User: The target is a DUF1934 domain-containing protein from Lachnospiraceae, possibly just one domain of it.

Target sequence: MKKDVMISMSGLQYMAGDDLDARPVEVMIPGTYYIKNGKGYLVYDEVMEGFENKTHNIMKFNQEKIELHRKGLIDVQMIFEKNKKNLSLYKTPYGMMNMGIAATDIQVDEQEDAIDVSVDYTLDMNGSYAADCTLSMKIRSRVSD

Starting minibinder, 66 residues: MTIKEIIKELKEELEEAEKEQKEVIKALKKSSGKMSPLAILDILVKVEARIQFLKELIEELEKEEN

This is the structural model for those sequences.
Amino acid sequence: MKKDVMISMSGLQYMAGDDLDARPVEVMIPGTYYIKNGKGYLVYDEVMEGFENKTHNIMKFNQEKIELHRKGLIDVQMIFEKNKKNLSLYKTPYGMMNMGIAATDIQVDEQEDAIDVSVDYTLDMNGSYAADCTLSMKIRSRVSD
Amino acid sequence: MTIKEIIKELKEELEEAEKEQKEVIKALKKSSGKMSPLAILDILVKVEARIQFLKELIEELEKEEN
């Protein structure tokens, strides 16, 4: 895997009371990938339409655990561990939100030039069920010019 | 401005925030191709945090009114 990568990110957010027919969102984001001490690290920025701020992301992962640090509109550390509920404090403009993240499945498939990461998880907001979510990331070496 | 008038204005703001949350959810379902799943979650958390903040402030002021 080259250091410069392109990330295809998609996922579903099934909210309480929502229709199950929601289509996956797919976005392409350039990023940086490296390995340190047997863990993969992915660094990328997101610019949301209608917002001036960008969100800086540092994701580190292995076959069993994903840690994602986000800084921007919301500051948070998300921890995904299969069969474990992790609590996260989301720092918002209106104060802190207590979020529960329960990963039900984590898949990391590492090939020479392709890394696929997927997570199925549930979210609680302030102790109450909020959503079932999926996250899929397809990480590919970027062709340099 | 009296405490009663402040509470009334906050309750109106809360109703507007709850209406906005529903509209944001609709918009996110329609415009899904430009935002990552995590960016969508950030927006959802922000709008819920505003609602929670208003509810807590109203509750606190209602205790002082009584």

What is the site like?

Reply: It is a largely hydrophobic surface of strands and loops, with charged residues including the target's Asp18, Glu46 and Arg70. The binder meets it mainly through its second helix and the preceding loop. All structures here, and all verdicts on binding, are computed rather than measured.

User: Might L38E/D42Y/L44Q be expected to bind more poorly than the start?

Reply: Yes, far poorer binding is expected, with no reliable pose. Originally, binder Leu38 rests against target Leu68, Met78 and Leu135, binder Asp42 pairs with target Arg70, and binder Leu44 meets target Met15. Putting polar groups on greasy surfaces and removing a salt bridge could both hurt. The start remains the current lead.

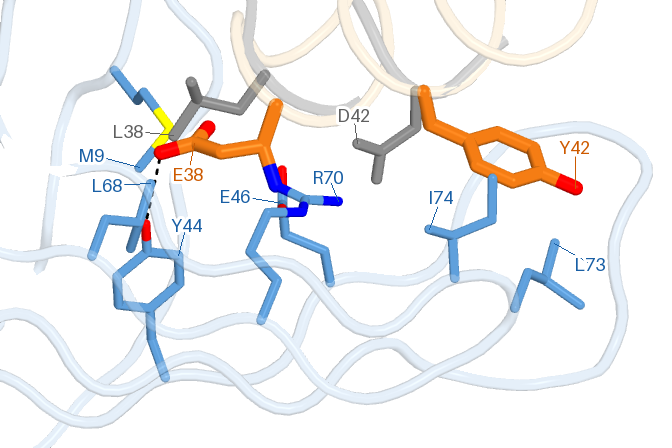
L38E and D42Y near target Leu68, Arg70 and Ile74, with old side chains gray, new ones orange and target residues blue. These views use one predicted model apiece and draw its polar contacts as dashes; the text follows the consensus of the predictions, so the two can differ.

User: Is binding lost with K29R/K34N/K46Y/A49V?

Reply: No, a gain is predicted, making this the current lead. Binder Tyr46 keeps lysine's contacts with target Leu73, Pro93 and Tyr94, where a ring plausibly fits better. Binder Val49 adds target Tyr94 and Gly95 to alanine's contacts. The binder's Arg29 preserves a salt bridge to target Asp18, while its Asn34 gives up one to target Glu49.

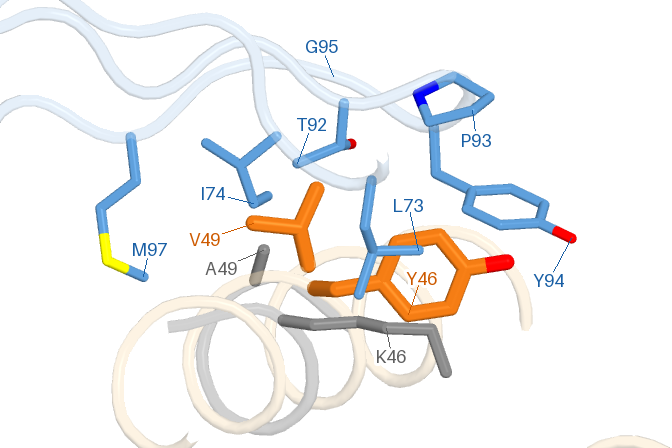
K46Y and A49V beside target Leu73, Pro93, Tyr94 and Met97.

User: How does E48D/R50E stack up against the current lead?

Reply: Behind it, by prediction. Binder Asp48 still touches target Met97, but Glu50 loses the hydrogen bond that the binder's arginine makes to target Tyr94, which may explain the decline.

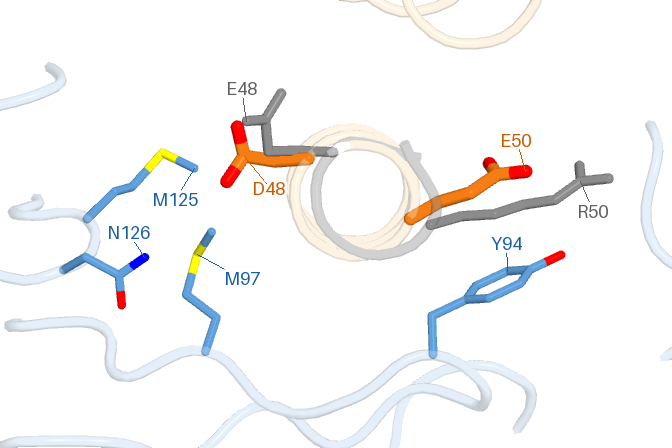
R50E and E48D near target Tyr94, Met97 and Met125.

User: Might S31Y/N34A/I43F be expected to bind more poorly?

Reply: No; binding should be similar, and the current lead stays. Binder Phe43 adds target Leu73 to isoleucine's contacts with target Met48 and Phe51, without evident benefit. Binder positions 31 and 34 have little contact before or after.

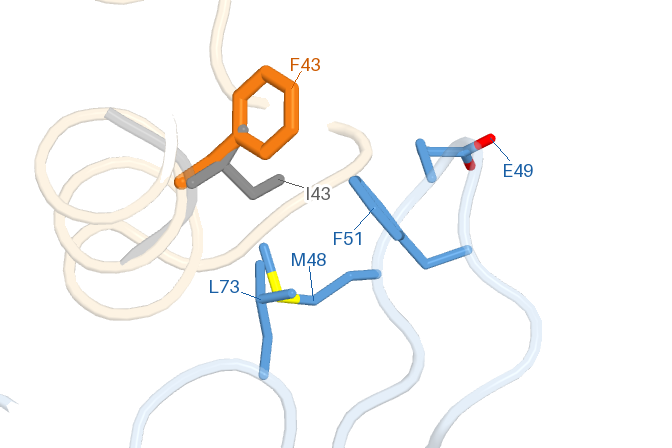
I43F among target Met48, Phe51 and Leu73.

User: Is binding lost with R29I/S32V/P37Y?

Reply: Yes, predicted binding declines. Binder Ile29 cannot pair with target Asp18. Binder Tyr37 hydrogen-bonds to target Tyr121 but loses proline's packing on target Met9 and Ser10, so it may be too bulky there. Binder position 32 still only grazes target Val25.

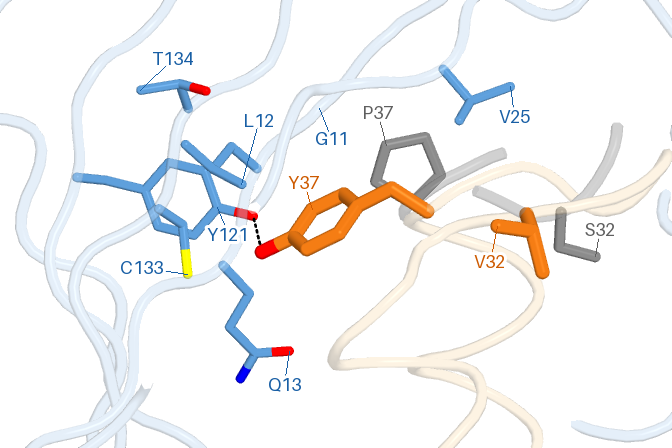
P37Y and S32V near target Gly11, Gln13, Val25 and Tyr121.

User: How does V45N/R50Y compare with the current lead?

Reply: It is predicted far behind, without a dependable pose. Binder Val45 nestles against target Tyr90, Met97 and Met99, probably a poor home for asparagine's amide. The binder's Arg50, which hydrogen-bonds to target Tyr94, goes too, so the blame cannot be divided.

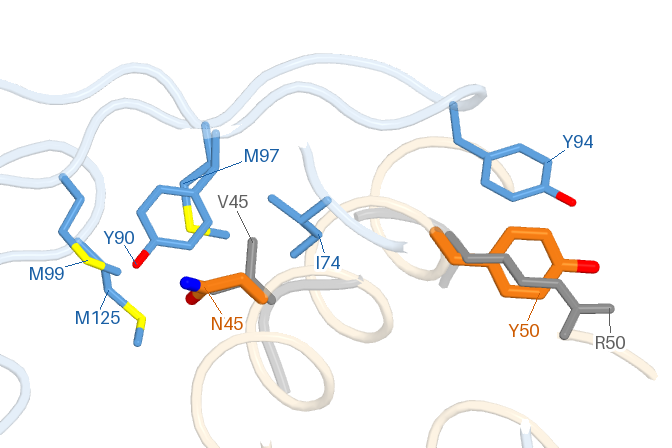
V45N and R50Y near target Tyr90, Tyr94, Met97 and Met99.

User: Might S36A/F53A be expected to bind more poorly?

Reply: Yes, poorer binding is expected. Binder Ala36 lacks the hydroxyl that bonds to target Glu46, and binder Ala53 hardly reaches target Tyr94, where phenylalanine packs. Either loss could matter.

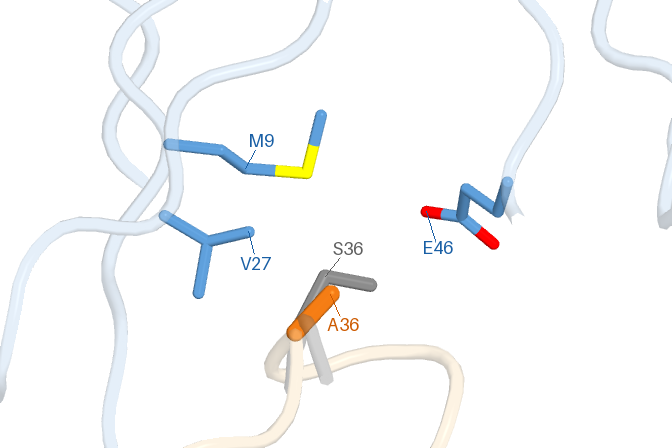
S36A beside target Met9, Val27 and Glu46.

User: Is binding lost with M35L/L38P/E48V?

Reply: No, it is predicted to improve, and this becomes the current lead. Binder Leu35 gains packing on target Met48. Binder Pro38 lies against target Leu68 and Arg70, whereas leucine meets target Met78 and Leu135; proline often suits a helix's first turn. Binder Val48 keeps contact with target Met97, plausibly a better partner for it than for glutamate.

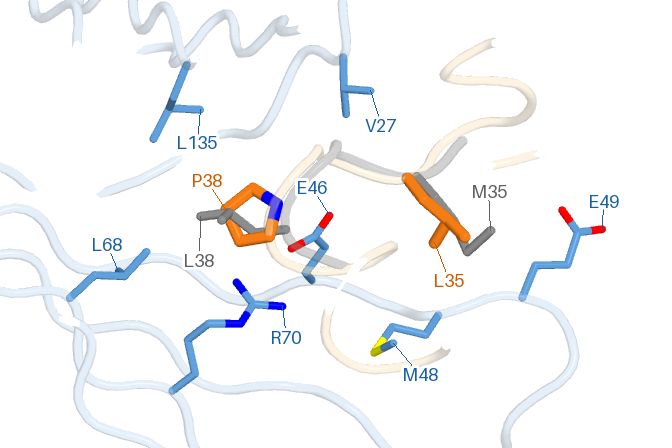
L38P and M35L near target Met48, Leu68, Arg70 and Leu135.

User: Where does P37L/A39L/V45A/Y46P stand against the current lead?

Reply: Far behind in the predictions, with no trustworthy pose. It enlarges the binder's Pro37, which sits on target Ser10, Gly11 and Leu135, and its lightly touching Ala39. It also trims the well-packed binder Val45 and swaps Tyr46 for a mid-helix proline, which may disrupt the helix.

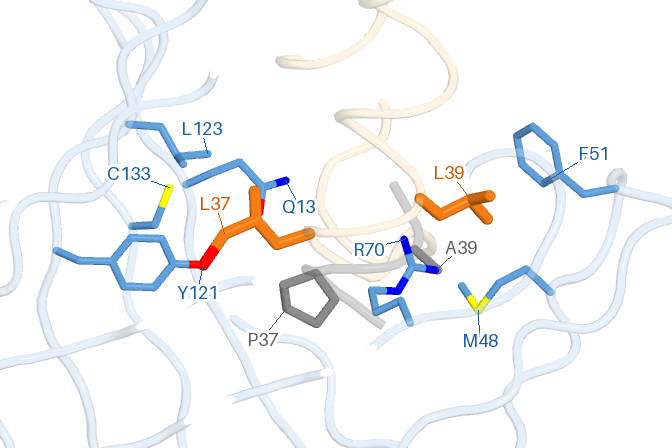
P37L and A39L near target Gln13, Met48, Arg70 and Tyr121.

User: Might L28D/V48L be expected to bind more poorly?

Reply: No; binding should be about equal, so the current lead is kept. Binder Asp28 loses leucine's packing on target Gln13 and Met15, while binder position 48 trades target Met97 for Met125. The effects may be small or may cancel.

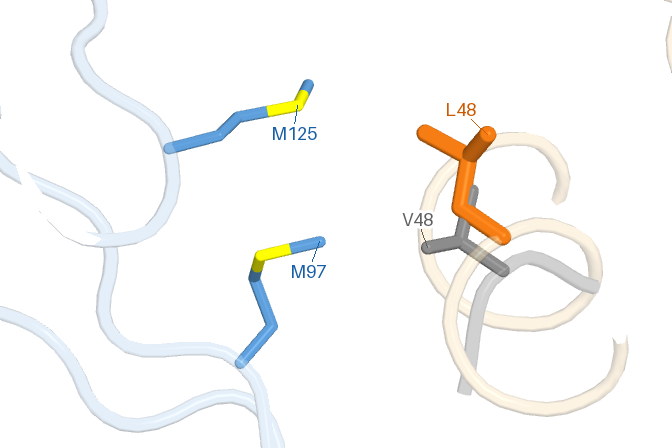
V48L beside target Met97 and Met125.

User: Is binding lost with G33M/I40Q?

Reply: No, a gain is computed, and both mutations enter the current lead. The contacts do not explain it well: binder Met33 only brushes target Val25, as glycine does, and binder Gln40 just reaches target Gln13, where isoleucine has no stable contact.

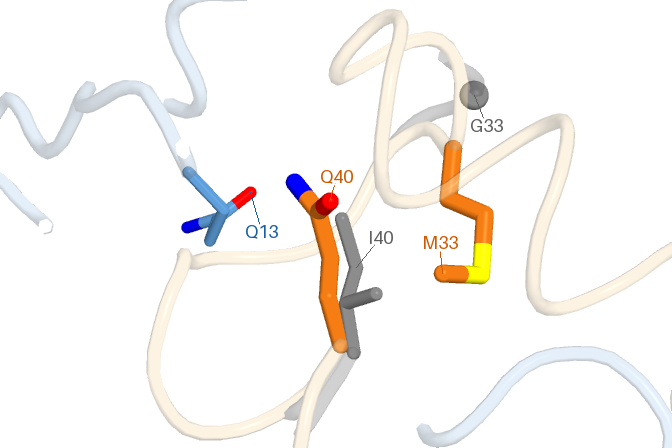
G33M and I40Q with target Gln13.

User: How does R29Y/D42Q/F53Y stack up against the current lead?

Reply: It is predicted to trail. Binder Tyr29 still touches target Asp18, and binder Gln42 hydrogen-bonds to target Arg70, but both salt bridges are gone, suggesting that charge matters. Binder Tyr53 packs on target Tyr94 as phenylalanine does.

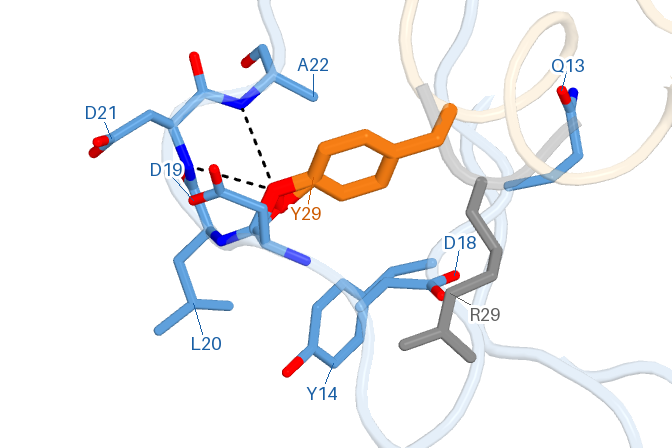
R29Y near target Asp18, Asp19 and Ala22.

User: Might S36W/A39E/L41I be expected to bind more poorly?

Reply: Yes, much poorer binding is expected. Binder Trp36 loses serine's hydrogen bonds to target Glu46 and lies against target Gln13 instead. Binder Glu39 gives up alanine's packing on target Met48 and brings a like charge near target Glu46, possibly repelling it. Binder Ile41 retains contact with target Leu123.

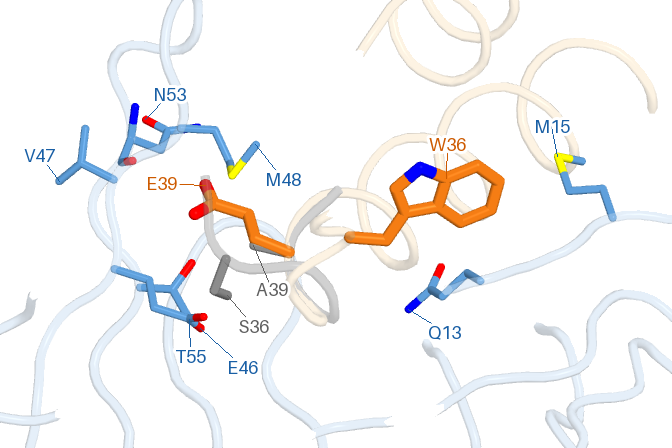
S36W and A39E near target Gln13, Glu46 and Met48, with the old binder laid onto the new pose.

User: Is binding lost with L10S/E12K/L28I/L41T?

Reply: No, predicted binding rises, giving a new current lead. Binder Thr41 exchanges leucine's contact with target Leu123 for packing on target Tyr90 and a hydrogen bond to target Gln13, to which binder Gln40 now bonds too. Binder Ile28 adds target Met15, while binder positions 10 and 12 make no lasting contact. The new polar links may help, though no mutation is isolated.

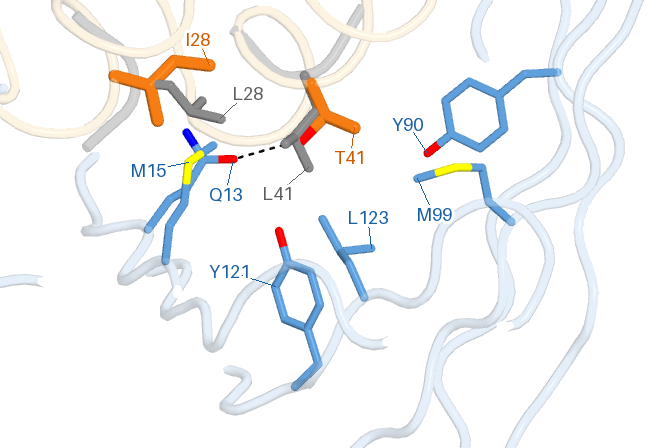
L41T and L28I near target Gln13, Met15, Tyr90 and Leu123.

User: How does R29I/P37D/T41V/F53L compare with the current lead?

Reply: Far behind, by prediction, and its pose is uncertain. The binder loses Arg29's charge, paired with target Asp18, and Thr41's hydroxyl, bonded to target Gln13. It also places a charge where its Pro37 meets target Leu135 and removes the ring facing target Tyr94. Any of these could contribute.

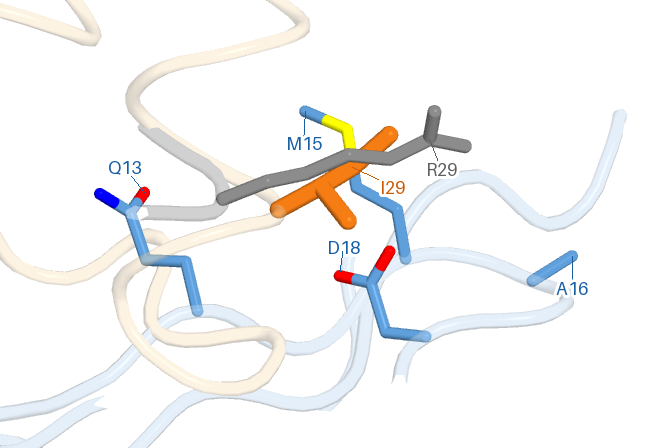
R29I near target Met15, Ala16 and Asp18, with the variant laid onto the earlier design's pose.

User: Might S31G/D42A/V49A be expected to bind more poorly?

Reply: Yes, it should bind less well. Binder Gly31 loses serine's hydrogen bond to the backbone of target Arg23, and binder Ala42 forfeits the salt bridge to target Arg70. Binder Ala49 keeps target Thr92 and Met97 but no longer reaches Tyr94 or Gly95.

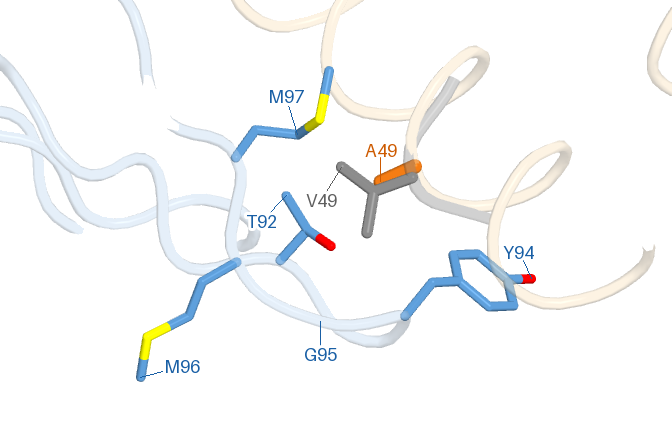
V49A beside target Thr92, Tyr94, Gly95 and Met97.

User: Which design is best overall?

Reply: The one from the L10S/E12K/L28I/L41T trial, which also carries K29R/K34N/K46Y/A49V, M35L/L38P/E48V and G33M/I40Q. It is predicted to bind far better than the start, with a confidently modelled interface.

Final sequence: MTIKEIIKESKKELEEAEKEQKEVIKAIRKSSMNLSPPAQTDILVYVVVRIQFLKELIEELEKEEN

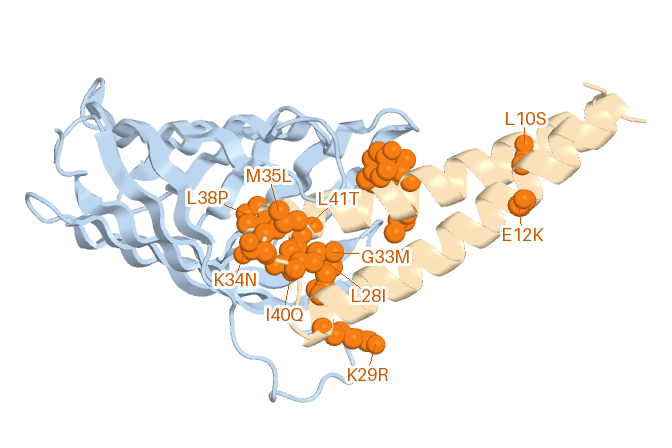
The final complex, with the target pale blue, the binder pale orange and side chains that differ from the start as orange spheres.

User: What does this target want from a binder?

Reply: Every trial combines mutations, so individual preferences are inferences. The predictions favor a nonpolar face on the binder's second helix: valines at 45, 48 and 49 around target Met97, with Tyr46 and Phe53 against target Tyr94. Where that helix begins, they favor compact binder residues, namely Pro37, Pro38 and Ala39.

They also favor matched polar partners. The binder's Arg29 and Asp42 form salt bridges with the target's Asp18 and Arg70, binder Ser36 hydrogen-bonds to target Glu46, and binder Gln40 and Thr41 bond to target Gln13. Keeping the binder's Arg50 beside target Tyr94 looks preferable, while its positions 43 and 48 seem to accept other hydrophobic side chains.

The predictions argue against bulk at binder positions 36, 37 and 39, acidic residues at 37 to 39, a smaller or polar residue at 45, proline in mid-helix, and giving up either salt bridge.